Side-chain swaps in a minibinder against a Treponema DUF4160 protein

The target was a DUF4160 domain-containing protein from Treponema.

Target sequence: MPSISRFFGIVIYMYPDDHNPPHFHALCDDRSCIVDINKAKAKGDLTKREKKLVEAWAEIHRNELLNNWDLMMRENRVNDIEPLK

Starting minibinder: SEEEEEDADAAEAGLTQSQKQAIRNRMEFIYRNLDKAIKKGVSKKDALRTGMKTLAKGLKRIKVKDADLLYAKLAVRIKRSLDKLAAEVAAAS

Predicted starting complex, target first:
């Protein structure tokens, strides 16, 4: 499973053969969220703080994430994206 | 624009007035440099990277309870300001 980025204890993944709308997964320990790329909204069991960090990162890198969505669906690969620092 | 970031006030909890003023001054500096860069034809990607780097540098000297969340919130403000500037420049051309 290719990771896209890692920051603040959160790891960002995108899965192949997934369905719209464009989204990625954010994991921290045993907890996870699905994040809608266009809305930059996280749903799942990350904490409020973790969701805010991931949603901020998603908004900042939205175009890169949409490009990775297309790349994953077409070629089953992703490019790394700058972490939140 | 700045009013759209109500959560930035929560992320600023525990900051002194001196720290808040330093952050405001840093953000004004960043916004001016973004404006100059976009008008000179610097790409959105390069301008964003520079603005976020400048923000991170300024925040290293501030010892706050949750510096990472503050950085994230302010970085979003930079991104939104940049998108607005780029749209204004595109509309004018």

The structures and outcomes below are all model predictions, and none was measured in an experiment.

Step 1 made the binder swaps M52N, D68Q and Y71F, and the predicted grip was far worse. In the starting design, M52 lay against target I60, D68 met target F8 and formed a salt bridge with target R49, and Y71 rested on target L84 and K85. The variant could not be placed reliably. Losing the charge at 68 may have hurt, but no swap was isolated. The starting design remained the running best.

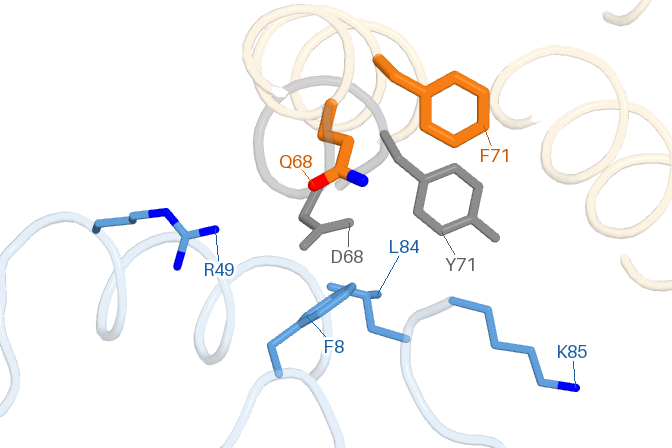
D68Q and Y71F overlaid on the earlier pose, with old side chains gray, new ones orange and target F8, R49, L84 and K85 blue. These views use one predicted model apiece and draw its polar contacts as dashes; the text counts only contacts that most of the models share.

Step 2 tried M52E and L69I, and predicted binding held about level. In helix 3, E52 only grazed target I60 and K85. In helix 4, I69 kept the leucine's contacts with target K52 and L53 and added target R49. Binder R49 also paired with target E82, and binder D68 reached target L53. These gains may have offset the lost methionine packing. Neither swap was kept.

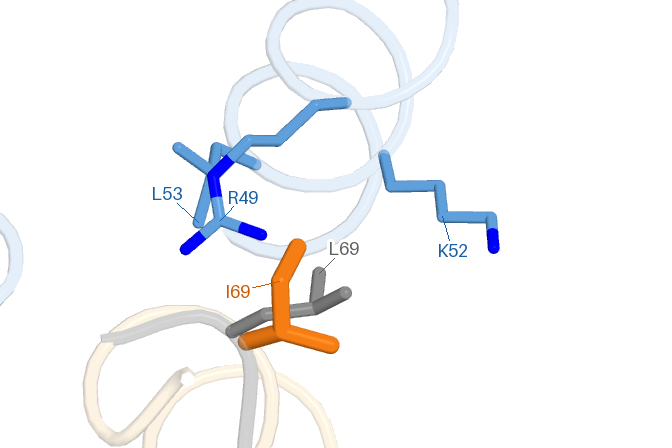
L69I beside target R49, K52 and L53.

Step 3 introduced L48Y, D66F and D68W, a variant expected to come out far behind the running best. L48 in helix 3 had only skimmed target I60, but loop residue D66 and helix 4 residue D68 had both paired with target R49. No dependable pose emerged. Aromatic rings cannot make those salt bridges, and their bulk may have added to the cost.

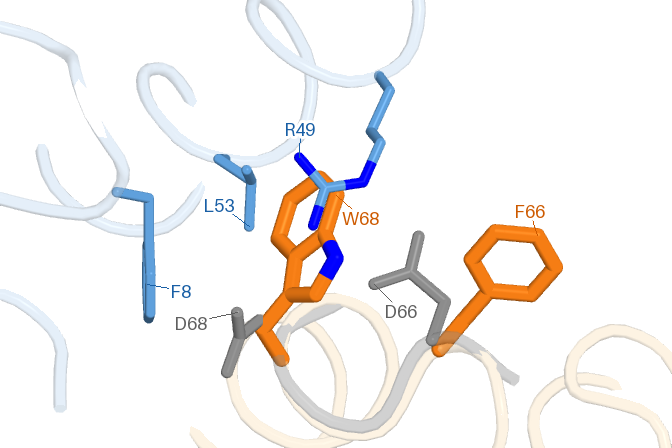
D68W and D66F overlaid on the earlier pose, near target F8, R49 and L53.

The step 4 variant, with L48V, Y71A and A75V, was predicted to bind far worse. L48 and A75 had sat at the fringe of target I60, while Y71 covered target L84 and K85. The model found no convincing complex. Removing the tyrosine ring was a plausible cause, though the valines could also have contributed.

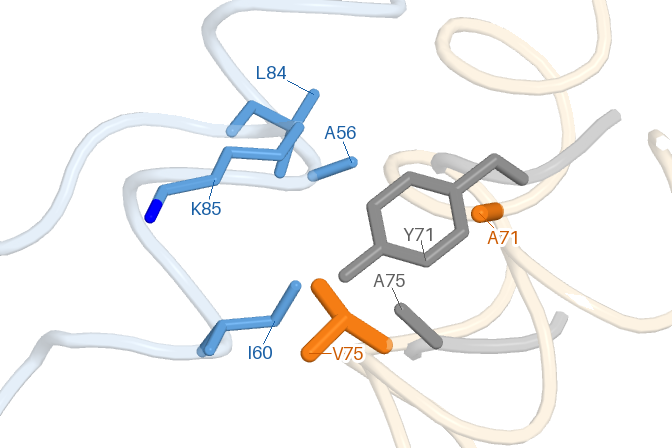
Y71A and A75V overlaid on the earlier pose, near target A56, I60, L84 and K85.

In step 5, grafting E6L and L15A onto the running best improved its predicted grip. Neither position, in helix 1 and the following loop, contacted the target steadily before or after. Elsewhere, binder E12 gained a salt bridge with target K52 and binder D68 gained one with target K85, while binder L69 eased off target L53. The effect was probably indirect, perhaps through a resettling of helix 1. Both swaps were carried forward in the new running best.

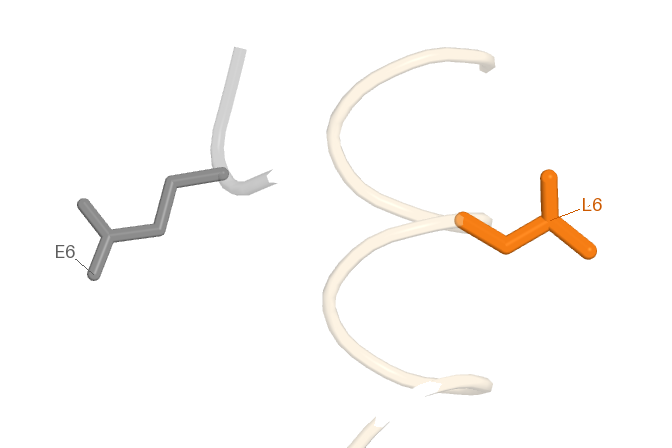
E6L, with the earlier binder overlaid on the variant's pose and no target residue close enough to draw.

With A72Y and R80K, both in helix 4, the step 6 binder was predicted to grip far worse. A72 had lightly touched target L53, A56 and L84. The tyrosine pressed against target F8 and L84, while binder Y71 lost its contact with target L84. K80 preserved the salt bridge to target E59. The new ring may have crowded a spot better suited to alanine, although the lysine could not be ruled out.

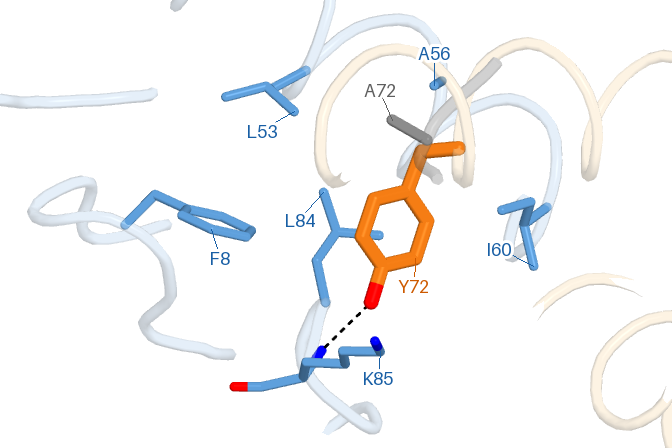
A72Y among target F8, L53, A56, I60, L84 and K85.

Step 7 combined A72L, K79R and R80I, and predicted binding worsened sharply. K79 had lain against target I60, and R80 had paired with target E59. The variant's placement was uncertain. It again put a larger side chain at 72 and also removed the positive charge at 80, either of which could have weakened helix 4's hold.

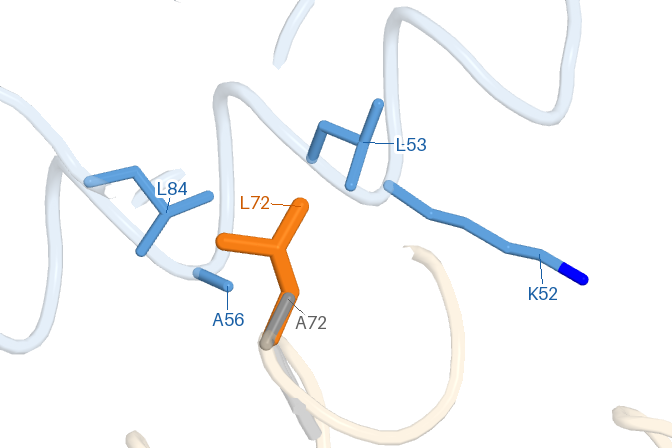
A72L overlaid on the earlier pose, near target K52, L53, A56 and L84.

Step 8 brought M52E, A72L and K73P, and the variant was expected to fall well behind the running best. It had no trustworthy pose. M52E had been tolerated in step 2, which pointed toward the other swaps. K73 had sat near the like charge of target K52, but proline tends to break a helix, and here it came directly after the enlarged residue 72.

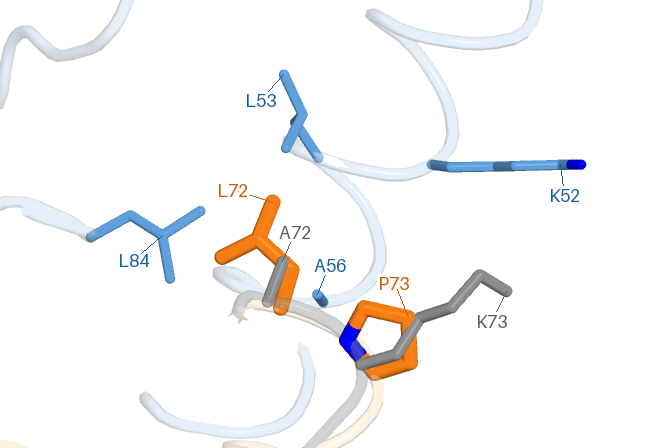
A72L and K73P overlaid on the earlier pose, near target K52, L53, A56 and L84.

The L48R, K73D and A75S variant of step 9 bound far worse in the model. R48 and S75 brushed target I60 as their predecessors had, and D73 removed the like-charge pairing with target K52 without making a steady contact. Binder A72 settled against target L84. Binder K79 met target E59 but also neared the positive charge of target R62. The links from binder D68 to target K85 and from binder Y71 to target L84 were lost. These changes may have outweighed any relief at 73.

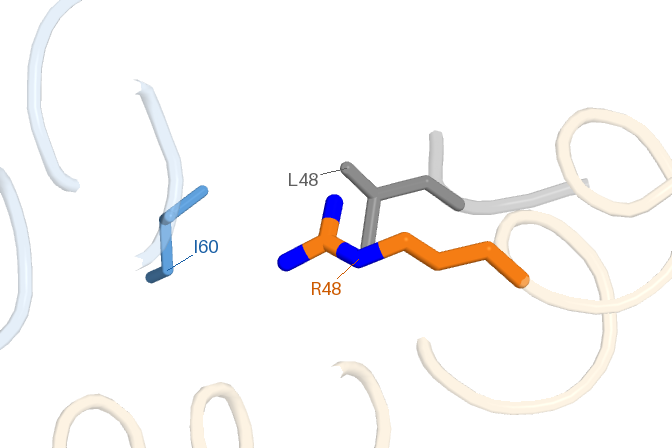
L48R beside target I60.

Adding A75V and R80N in step 10 greatly loosened the predicted grip. V75 made fuller contact with target I60 than alanine had, but N80 lost the salt bridge to target E59 and made no steady contact. The binder shifted, and its Y71 left target L84. The short, neutral asparagine may have released an anchor, or the branched valine may have nudged the helix aside.

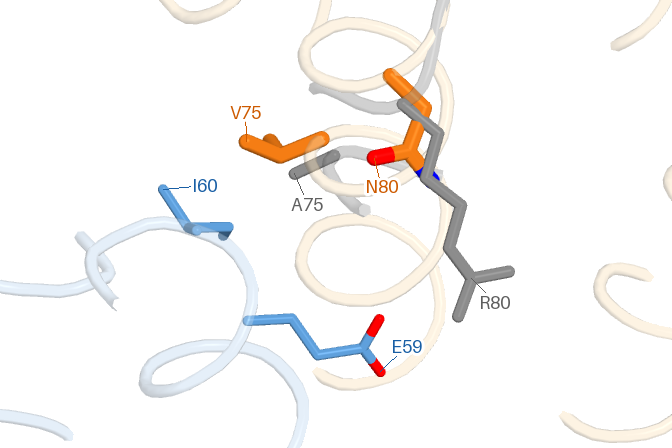
A75V and R80N beside target E59 and I60.

With D66E, A75S and R80A in step 11, the computed grip was far worse, and the pose was unresolved. Glutamate kept the charge that D66 had offered target R49, though on a longer side chain, and serine added a polar group near target I60. Alanine at 80 could not pair with target E59, a likely but unseparated part of the loss.

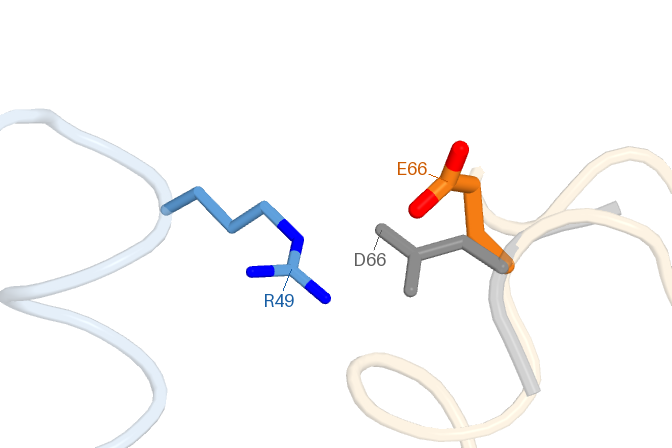
D66E overlaid on the earlier pose, near target R49.

Step 12 tried A15S, R24K and L69I, and predicted binding dropped steeply. Positions 15, in a loop, and 24, in helix 2, had no steady target contact in either form. I69 kept target K52 and added target L53, while binder D68 traded its salt bridge with target K85 for one with target R49. L69I had been tolerated in step 2 on a different background, and these modest changes did not explain so large a loss.

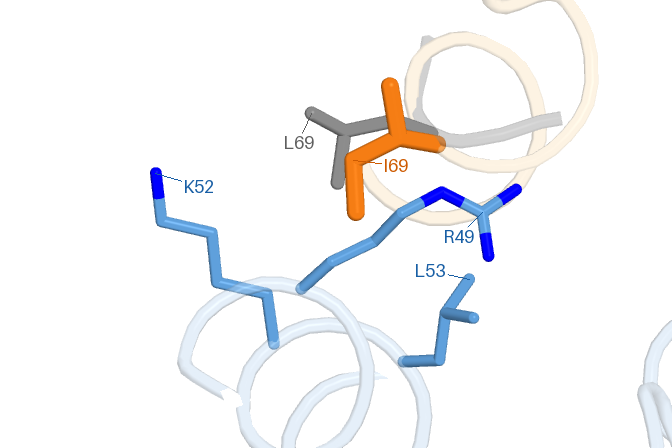
L69I beside target R49, K52 and L53.

Step 13 made D66E, Y71E and V76A, which were expected to leave the binder far behind the running best. Beyond lengthening the partner of target R49, these swaps took away the ring that rested on target L84 and K85 and trimmed the valine that sat against target A56, E59 and I60. The model could not settle on a complex, plausibly because so much nonpolar surface had left helix 4.

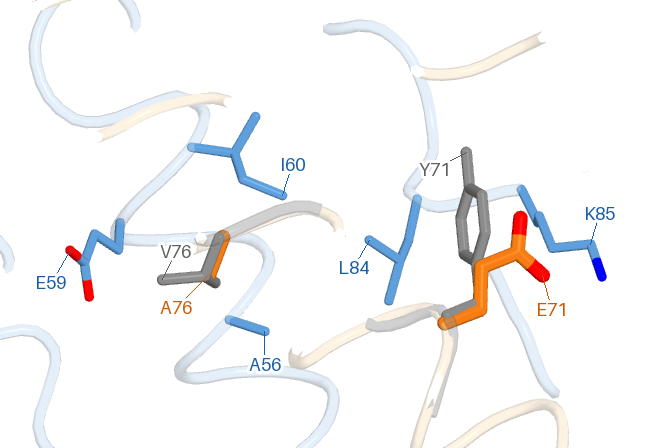
V76A and Y71E overlaid on the earlier pose, near target A56, E59, I60, L84 and K85.

In step 14, the L48M, K79T and R80N variant was predicted to bind much worse, with no reliable placement. L48 had been marginal to target I60. The other swaps shortened two long side chains, the lysine lying along target I60 and the arginine paired with target E59. Threonine and asparagine probably lacked the reach, and neither supplied a positive charge.

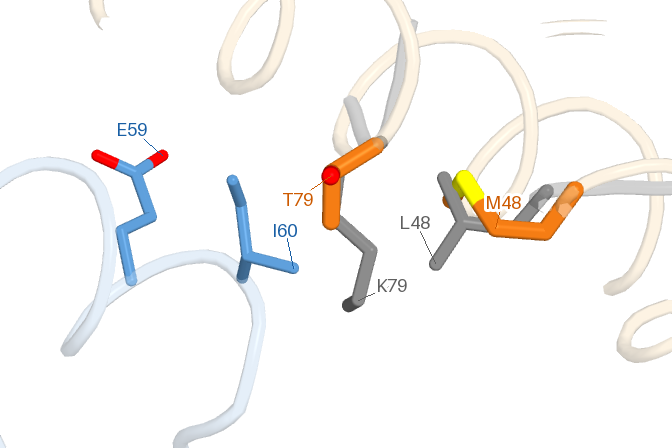
K79T and L48M overlaid on the earlier pose, near target E59 and I60.

Grafting Q17R, K73L and S81K onto the running best in step 15 strengthened its predicted grip. None of the new residues, at 17 in helix 2 and at 73 and 81 in helix 4, contacted the target steadily. Leucine removed the positive charge beside target K52 while suiting a helix, which may have helped, although no swap was tested alone. Binder Y71 lost target L84 here too, so that contact seemed dispensable. All three swaps were carried forward in the new running best.

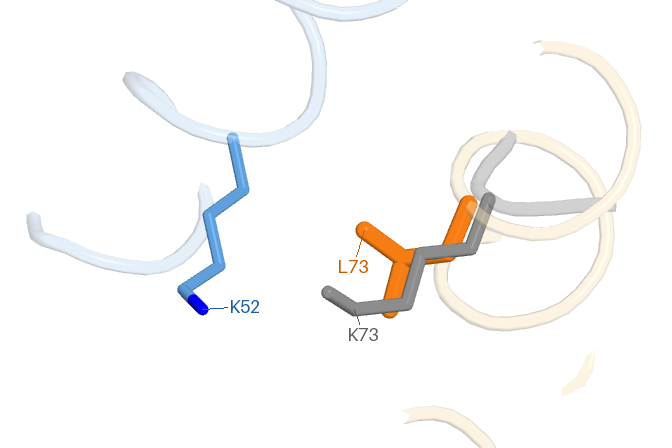
K73L near target K52.

With E12K, L69P and K79Y, the step 16 binder had a far weaker predicted grip and could not be positioned with confidence. E12 had formed a salt bridge with target K52, so lysine put a like charge in its place. Proline replaced a leucine lightly touching target R49, K52 and L53 and risked distorting helix 4. Tyrosine brought a rigid ring where K79 had lain along target I60. Any of these could have contributed.

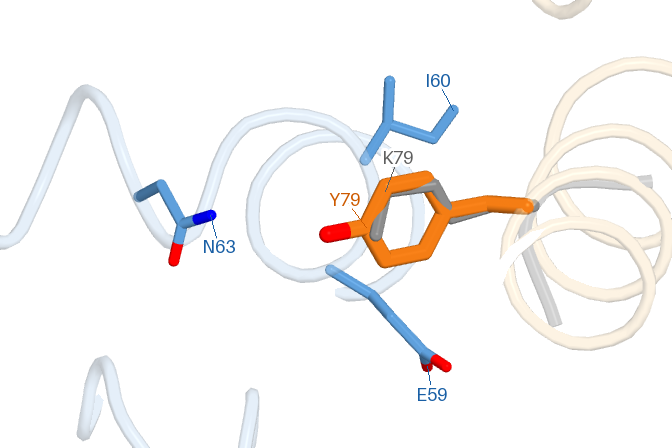
K79Y overlaid on the earlier pose, near target E59, I60 and N63.

Step 17 paired D66P with L69F, and modelled binding worsened greatly. No credible pose was found. Proline removed the salt bridge from D66 to target R49 and constrained the loop, while phenylalanine may have been too large for the leucine's place beside target R49, K52 and L53.

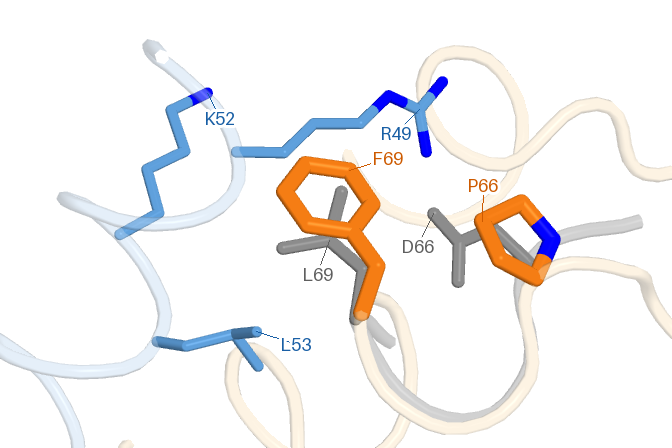
L69F and D66P beside target R49, K52 and L53.

Step 18 made M52P and D66F, a variant expected to finish far behind the running best. M52 by then only grazed target I60, but a proline there could have disrupted helix 3, and phenylalanine again removed the acid facing target R49. The complex remained ill-defined, and the two effects could not be separated.

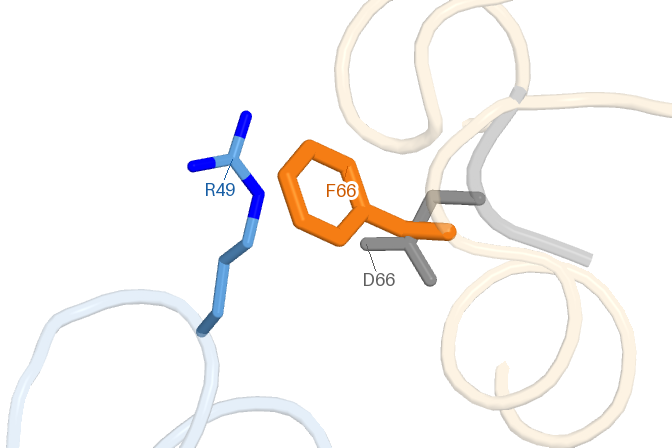
D66F beside target R49.

The best design overall came from step 15 and carried E6L, L15A, Q17R, K73L and S81K. Its predicted binding was far better than that of the start, and its interface was modelled with confidence.

Final minibinder: SEEEELDADAAEAGATRSQKQAIRNRMEFIYRNLDKAIKKGVSKKDALRTGMKTLAKGLKRIKVKDADLLYALLAVRIKRKLDKLAAEVAAAS

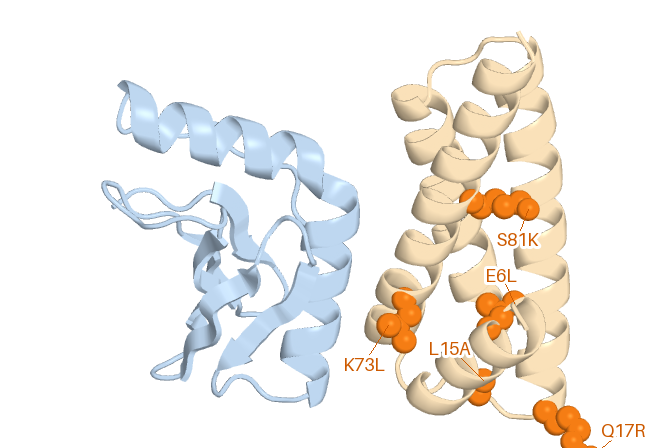
The whole final complex, with the target pale blue, the binder pale orange and side chains that differ from the start as orange spheres.

For this target, the predictions favored a helix with a compact nonpolar face, flanked by complementary charges. Binder A72 sat against target L84, and binder V76 against target A56, E59 and I60. Binder Y71 laid its ring on target K85, and the long side chain of binder K79 lay on target I60. Acids at binder 12, 66 and 68 paired with target K52, R49 and K85 respectively, with D68 also touching target F8. At the other end, binder R80 paired with target E59.

The predictions favored keeping those residues and adjusting the surroundings, including a neutral, helix-friendly leucine at binder 73. They disfavored variants with bulk at binder 72, smaller side chains at 71 or 76, lost charges at 12, 66, 68 or 80, or prolines in helices 3 and 4. Even the charge-preserving D66E and R80K appeared only in much weaker predicted binders. Because every step combined swaps, each of these preferences remained an inference.